# Side-chain substitutions in a minibinder against a tail assembly chaperone

Target, a tail assembly chaperone: MATTRTSKAAAQAEDAAEEAVDEVWLKLQTENHIPPIVIKAPGHDVLTLVEPTKDQIDAWRNAKDVEAGERALFGDQFDLVHEIFDNKPVHIWENFNVMYLKHMFGTTGDDDLKG

Starting design, a 94-residue minibinder: MSEEERKRREAKKILKKAAKMAKRMREKGEADKAELREIIDKLKRVIELMGIKSVAIKELLEFAEELLEGARDERSLIVVQYMVLKLAEMLERR

Here is the predicted structure of the unmutated complex.
């Protein structure tokens, strides 16, 4: 069986590398984080709209119309979005769209994101 | 024909053209700053003619215009392109 001295040095290098990977990954996850939009509409499941993934953004760029774009951005929440909003006064849909697009595509200097 | 009916008919013609321009641009997969400016100007005219009072529609249009003017890359232009498509759809429902 190999000596623990060689294993200790290897373990310390592995721990340091693992720690560095964890720190880089954590930093990537938290810097410029866009928090989910959570909407609790009476009579409906909770709507949770997370930041679109890279794949969703790619699909959204390729979408040829608004519905396809919405399917790309909302993912598995697409049906719930329309279940909630389709039978509401139109200004509610309009307010939702402004909030969503500003939240997901606003600049880092957007003061609306402070609240 | 009333003044309001005339304005609404004119607005619908402008909106149809703006929506077509936006759709063709999206289908090509290209975003052109000058053409997006033209679309936004048409949508502003539609809002004026229809007497749209929706704060949300006006706010989204203003946001789209701000992004267009500050655009430094293709990503910002693609966002504006989607916003004008969305605005056209929202206006068509009015």
């Amino acid at each position: 069986m190999a000596t623990t001295r060689t294993s200790k040095a290897a373990a310390q290098a592995e721990d340091a590398a693992e720690e560095a990977v964890d720190e880089v990954w954590l930093k990537l996850q938290t810097e410029n984080h866009i928090p989910p939009i959570v909407i609790k509409a009476p009579g409906h499941d909770v709507l949770t709209l997370v930041e679109p993934t890279k794949d969703q953004i790619d699909a959204w760029r390729n979408a040829k119309d608004v519905e396809a774009g919405e399917r790309a951005l909302f993912g598995d929440q697409f049906d719930l979005v329309h279940e909630i909003f389709d039978n509401k006064p139109v200004h509610i849909w309009e307010n939702f769209n402004v909030m969503y697009l500003k939240h997901m595509f606003g600049t880092t200097g957007d003061d609306d994101l402070k609240g | 024909m009333s003044e309001e009916e005339r304005k609404r008919r004119e607005a619908k013609k402008i909106l149809k053209k703006a929506a077509k321009m936006a759709k063709r641009m999206r289908e090509k997969g290209e975003a052109d700053k000058a053409e997006l400016r033209e679309i936004i100007d048409k949508l502003k005219r539609v809002i004026e003619l229809m007497g749209i009072k929706s704060v949300a529609i006006k706010e989204l249009l203003e946001f789209a215009e701000e992004l267009l003017e500050g655009a430094r890359d293709e990503r910002s232009l693609i966002v504006v392109q989607y916003m004008v498509l969305k605005l056209a759809e929202m206006l068509e429902r009015r």

The site was largely helical and drew on two stretches of the target, one running from Ile57 to Leu73 and the other from Val90 to Gly106. Target Trp60, Leu73, Leu101 and Phe105 provided a nonpolar surface, accompanied by the charges of Arg61, Lys64, Glu70, Glu94 and Lys102. The binder met the site mainly with its third and fourth helices, while its first helix reached the target loop bearing Ala63 and Lys64.

All structures and outcomes described here were predicted by computation, and none was tested by experiment. Each variant was made from the best design so far, called the reference, and compared with it. The starting design was the first reference.

## R26A

Carrying R26A, the modelled complex appeared far less stable than the reference. Arg26, in the binder's first helix, had donated hydrogen bonds to the backbone of target Trp60 and Ala63 while resting against Lys64. Alanine still touched Lys64, but a methyl group cannot bond to backbone carbonyls as a guanidinium group does, which probably explained the loss. Binder Glu59 also parted from target Val98. Arginine was kept.

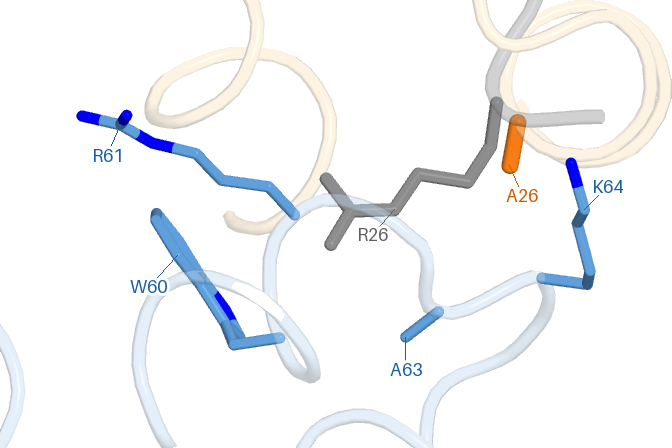
R26A beside target Trp60, Arg61, Ala63 and Lys64, with the old side chain in gray, the new one in orange and target residues in blue. Throughout, dashed lines are the polar contacts of just the one model drawn; the text goes by what most predictions agree on, which may be fewer bonds.

## I57E

With I57E, predicted affinity fell far below that of the reference. Ile57, in the binder's third helix, had lain against target Glu94. Glutamate preserved that contact but brought one carboxylate close to another, and binder Arg75 also came near the like charge of target Arg61. Repulsion was the likely cause, and the substitution was dropped.

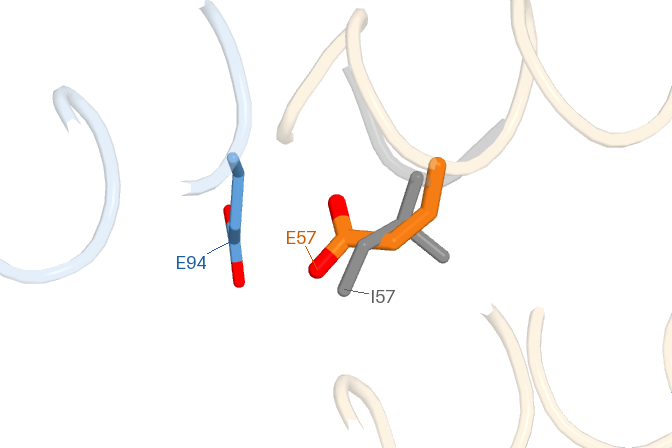
I57E next to target Glu94.

## E27F

E27F was expected to weaken the complex greatly. Glu27, in the binder's first helix, had formed a hydrogen bond to target Lys64 through its backbone, whereas phenylalanine merely leaned on the lysine. Farther away, binder Glu59 lost target Val98 and binder Tyr82 lost target Leu73. The bulky ring may have shifted the binder's seating, and it was not retained.

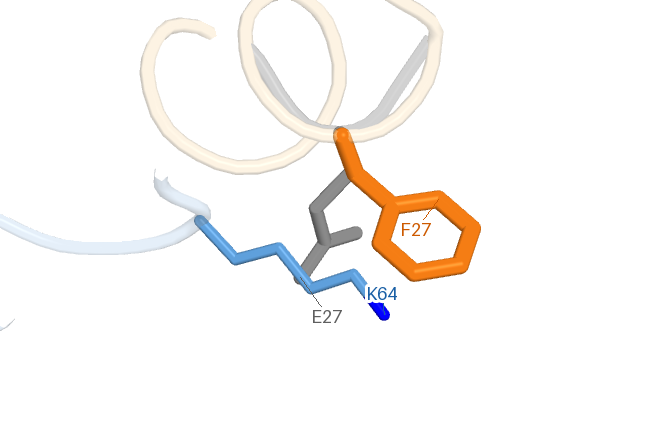
E27F next to target Lys64.

## R24E and R26A

With R24E and R26A together in the first helix, the computed complex looked much less stable than the reference. Binder position 24 had no lasting contact with the target as either arginine or glutamate. Ala26 again lacked the hydrogen bonds to the backbone of target Trp60 and Ala63. R26A alone had been enough for a large loss, and the nearby charge reversal did not rescue it. Neither substitution was kept.

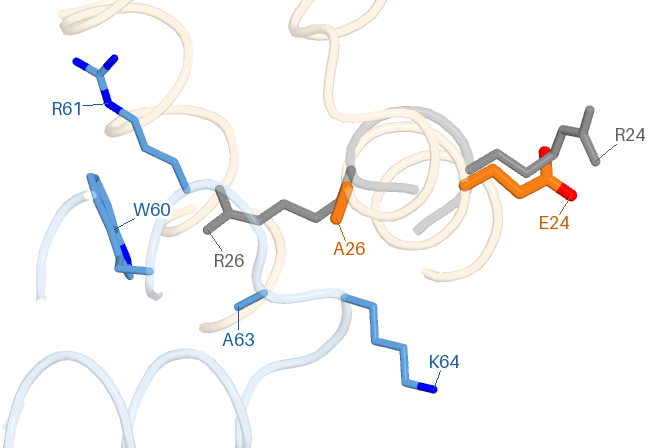
R24E and R26A with target Trp60, Arg61, Ala63 and Lys64.

## I78L and V79I

Predicted affinity stayed about level with the reference after I78L and V79I. In the binder's fourth helix, Leu78 lay against target Trp60 and Arg61 as isoleucine had, and Ile79 took over valine's contacts with target Trp60 and Phe105. This patch seemed to accept modest changes in aliphatic shape without rewarding them, so the reference stood.

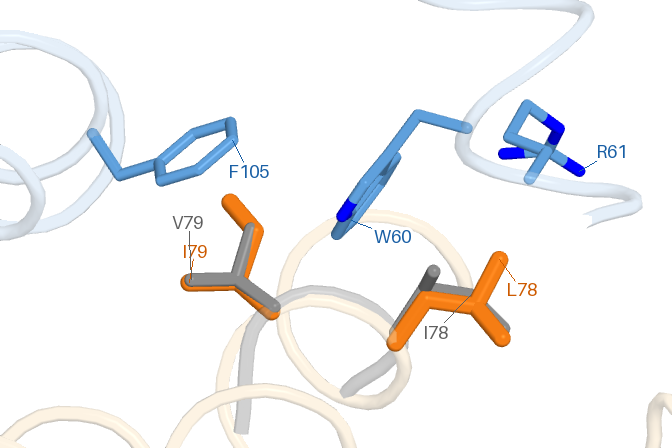
I78L and V79I against target Trp60, Arg61 and Phe105.

## F63W and E89L

The pair F63W and E89L was predicted to weaken the complex severely. Phe63, in the binder's third helix, had touched target Lys102 and Gly106, and tryptophan reached Leu101 and Phe105 as well. In the fourth helix, Leu89 stayed on target Val66 and removed a negative charge from beside target Glu70.

These local changes looked favorable, but binder Glu59, Ile78 and Tyr82 lost contact with target Val98, Arg61 and Gly69, respectively. The larger ring may have disturbed the fit elsewhere, although its effect could not be separated from that of E89L. Both were discarded.

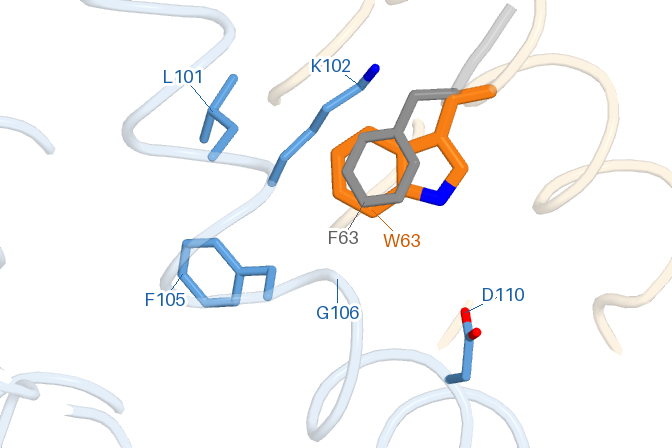
F63W among target Leu101, Lys102, Phe105 and Gly106.

## Y82L

Bearing Y82L, the modelled complex appeared far less stable than the reference. From the binder's fourth helix, Tyr82 had spanned target Trp60, Gly69, Leu73 and Leu101. The shorter leucine reached only Trp60 and Leu101, and binder Arg26 lost its hydrogen bonds to the target backbone. New contacts with target Arg61 and Val98 did not compensate. The aromatic ring, which was retained, probably both filled this surface and helped set the binder's position.

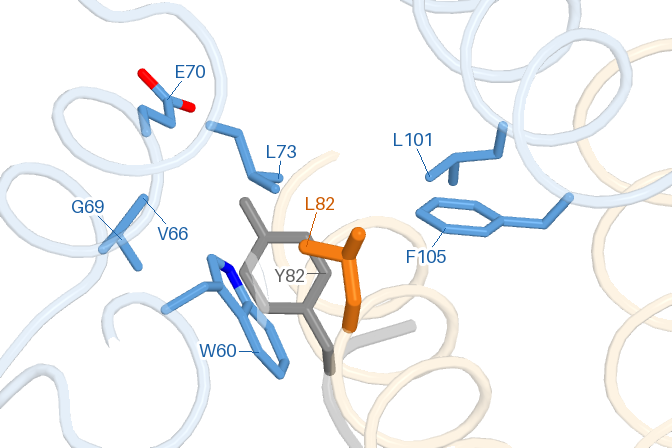
Y82L with target Trp60, Gly69, Leu73, Leu101 and their neighbors.

## E27D

E27D sharply diminished predicted affinity relative to the reference. Binder Glu27 had made a backbone hydrogen bond to target Lys64, but the aspartate variant could not be placed reliably on the target. Its contacts therefore offered no explanation, and glutamate stayed.

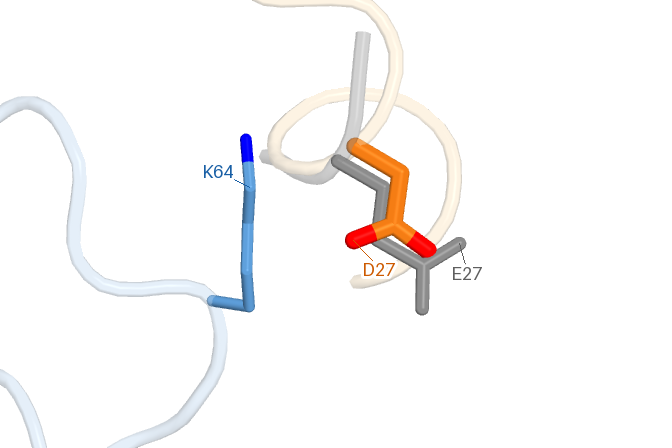
E27D near target Lys64, with the variant laid onto the earlier design's pose.

## I78F

I78F was expected to strengthen the complex. Phenylalanine at this fourth-helix position had the same partners as isoleucine, target Trp60 and Arg61. An aromatic ring offers a broad, polarizable face suited to both an indole and an arginine side chain, which may explain a gain not seen in the variant containing Leu78. Binder Glu89 also no longer sat close to the like charge of target Glu70. This variant became the reference.

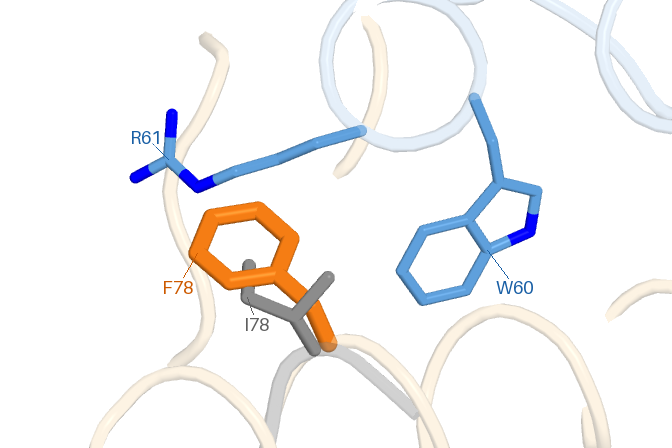
I78F against target Trp60 and Arg61.

## G29D and F63D

Carrying G29D and F63D, the computed complex appeared much less stable than the new reference. Asp29, in a binder loop, gained a salt bridge to target Arg61 where glycine had made no lasting contact. Binder Asp63, however, only grazed target Lys102 and no longer met Gly106. Binder Val79, Met83 and Met90 also lost contact with target Trp60, Leu101 and Asn97, respectively. Replacing a ring with a short, charged group was a plausible cause, though losing the loop glycine could have contributed. The pair was rejected.

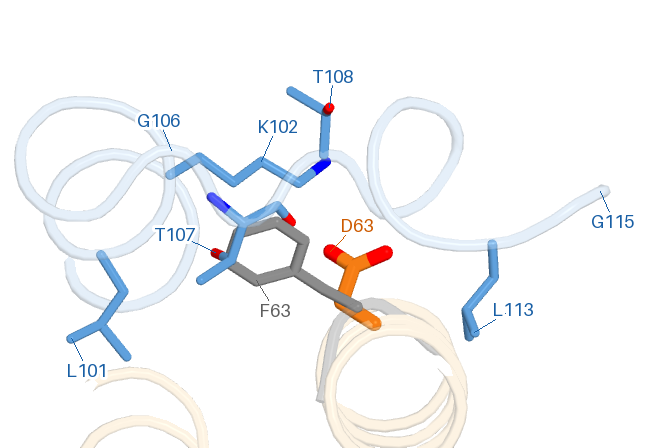
F63D with target Leu101, Lys102, Gly106 and nearby residues.

## R72K

Predicted affinity was essentially retained with R72K. Arg72, in a binder loop, had only brushed target Asp110 and Asp111, and lysine made no persistent contact. Such peripheral pairings apparently contributed little despite their complementary charges. The reference was unchanged.

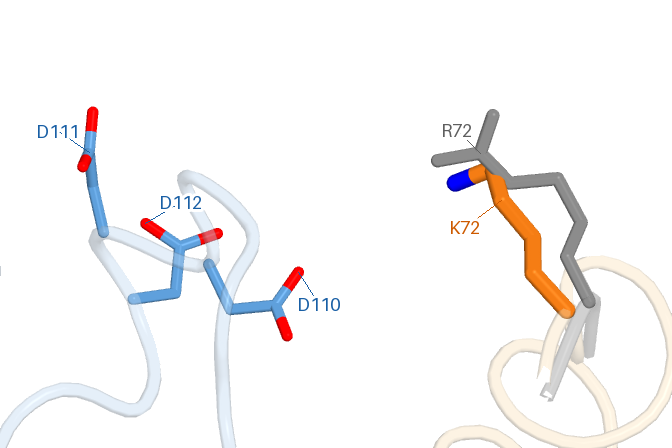
R72K near target Asp110, Asp111 and Asp112.

## F63M and M83I

Together, F63M and M83I were expected to leave the complex about as stable as before. Binder Met63 gave up target Gly106 but lay along Leu101, Lys102 and Phe105. In the fourth helix, Ile83 kept only a trace of methionine's contact with target Leu101. A flexible nonpolar chain thus seemed able to stand in for the ring at position 63, although opposing effects of the two substitutions may have cancelled. Neither was carried forward.

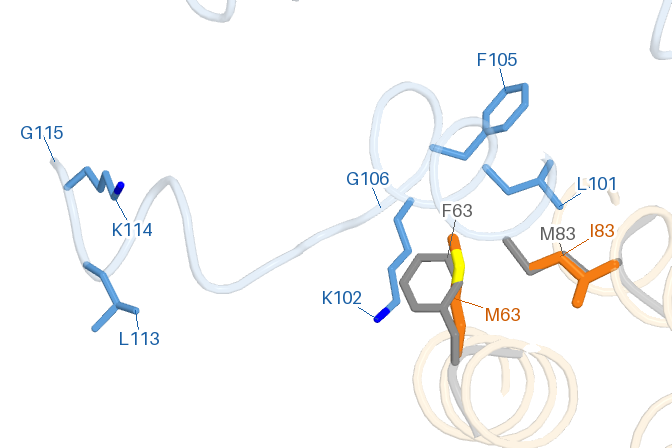
F63M and M83I with target Leu101, Lys102, Phe105 and Gly106.

## E27D revisited

With E27D now added to the Phe78 reference, the modelled complex again appeared far less stable. This time the contacts could be read: binder Asp27 kept the backbone hydrogen bond to target Lys64, and binder Tyr82 gained one to the backbone of target Val66. They did not explain why shortening the side chain by one methylene cost so much. Glutamate was again kept.

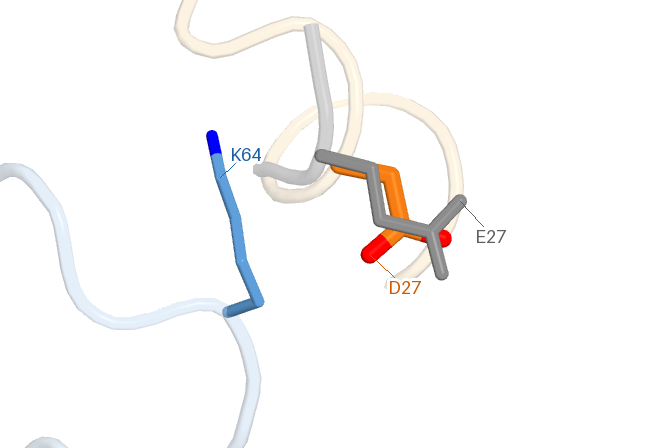
E27D beside target Lys64.

## R26M and A56S

Predicted affinity dropped steeply with R26M and A56S. Binder Met26 lay along target Ala63, Lys64 and Asp65 but could not donate arginine's hydrogen bonds. In the third helix, Ser56 kept alanine's contact with target Glu94, reached Val98 and formed a hydrogen bond to Asn95, while binder Lys86 lost target Val66. In light of R26A, the missing arginine was the likelier cause, but A56S was never examined alone. Both were set aside.

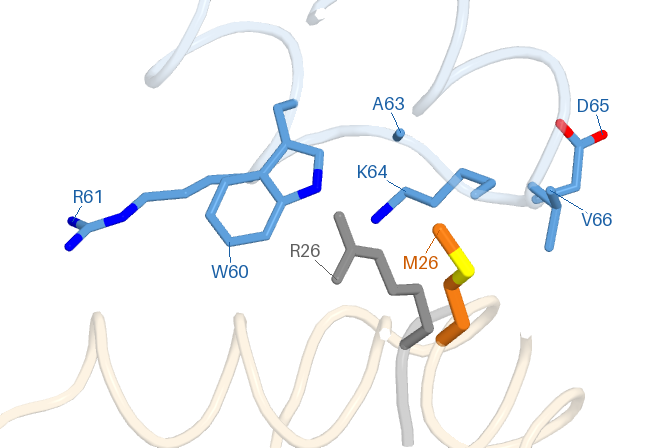
R26M with target Trp60, Ala63, Lys64, Asp65 and their neighbors.

## M90R

M90R was predicted to weaken the complex greatly. Met90, in the binder's fourth helix, had rested on target Glu94 and Asn97. Arginine lost those contacts, formed no salt bridge with Glu94 and only skimmed target Val90. The position seemed to favor close nonpolar packing even with an acid nearby, and methionine remained.

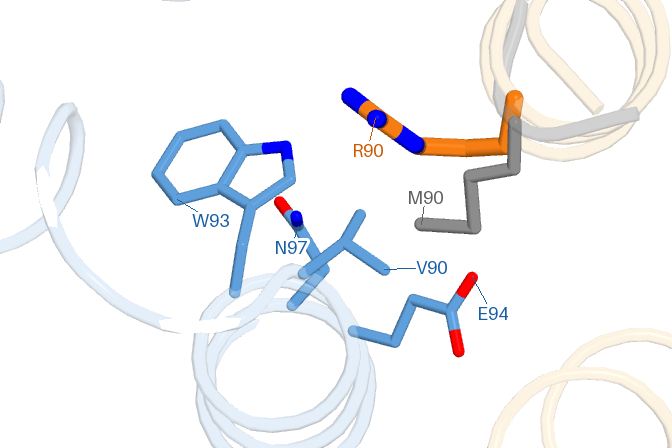
M90R near target Val90, Trp93, Glu94 and Asn97.

## S54Y

Carrying S54Y, the computed complex appeared less stable than the reference. Ser54, in a binder loop, had formed a hydrogen bond to target Glu94, whereas tyrosine found no steady partner. Both side chains bear a hydroxyl, but tyrosine presumably held it too far from the backbone to meet the same carboxylate. Serine was kept.

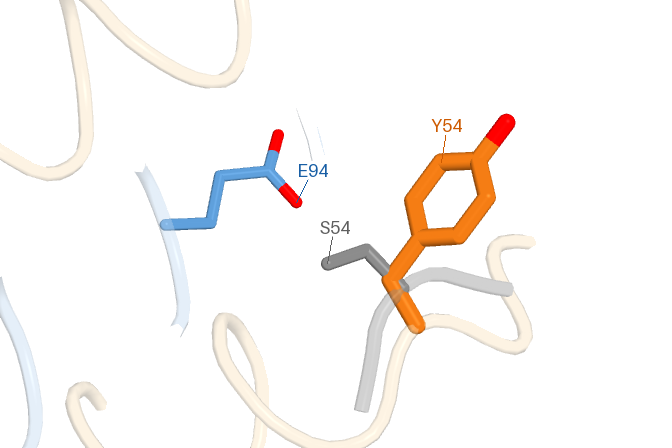
S54Y near target Glu94.

## A56G and L67T

Predicted affinity improved over the reference with A56G and L67T, both in the binder's third helix. Ala56 had lain against target Glu94, whereas glycine only lightly touched Asn95 and Val98. Binder Leu67 had grazed target Leu113, and threonine made no lasting contact. Meanwhile, target Leu101 gained contact with binder Phe63 and lost it with binder Met83. The helix may have settled differently, but the contacts gave no clear explanation, and neither substitution could be credited alone. Both were carried forward.

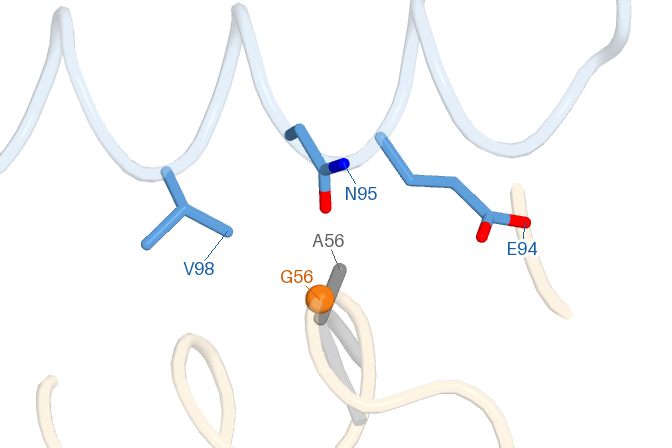
A56G beside target Glu94, Asn95 and Val98.

## The resulting design

The best design overall combined A56G, L67T and I78F. It was predicted to bind better than the starting design, and its interface was modelled with confidence.

Final sequence: MSEEERKRREAKKILKKAAKMAKRMREKGEADKAELREIIDKLKRVIELMGIKSVGIKELLEFAEETLEGARDERSLFVVQYMVLKLAEMLERR

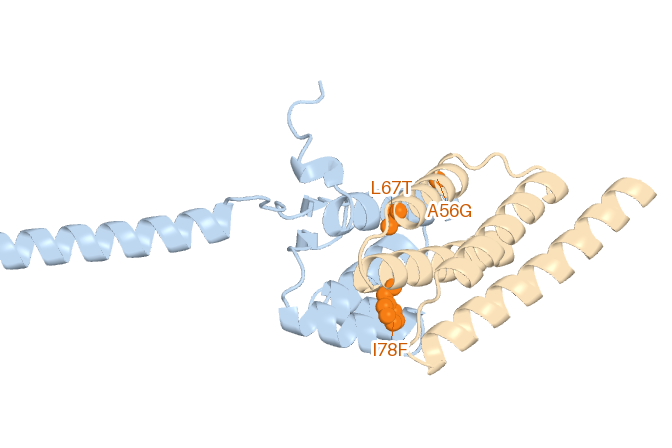
The whole final complex, with the target in pale blue, the binder in pale orange and the residues changed by A56G, L67T and I78F as orange spheres.

## What the target wants from a binder

The predictions favored aromatic side chains around target Trp60, with binder Tyr82 reaching across to target Leu73 and Leu101, and binder Phe78 also meeting target Arg61. Binder Val79, Leu60 and Phe63 extended this nonpolar face. Position 63 appeared to suit phenylalanine or methionine, while variants with tryptophan or aspartate fared poorly, though every change there came with a second substitution.

Around this core, the models favored Arg26 for its hydrogen bonds to the target backbone, and Glu27 over either aspartate or phenylalanine. Target Glu94 was best met by a short hydroxyl side chain at binder position 54 and nonpolar ones at 57 and 90. Gly56 and Thr67 were favored as a pair. Salt bridges from binder Glu74, Lys86 and Arg94 to target Arg61, Glu70 and Glu94, respectively, were present in both the starting and final designs, but their worth was never probed.

The changes to avoid, by these predictions, were removing the hydrogen-bond donors at binder position 26, shortening or enlarging Glu27, adding bulk at 54, placing an acid at 57 or an arginine at 90, and trading the ring at 82 for a smaller aliphatic side chain.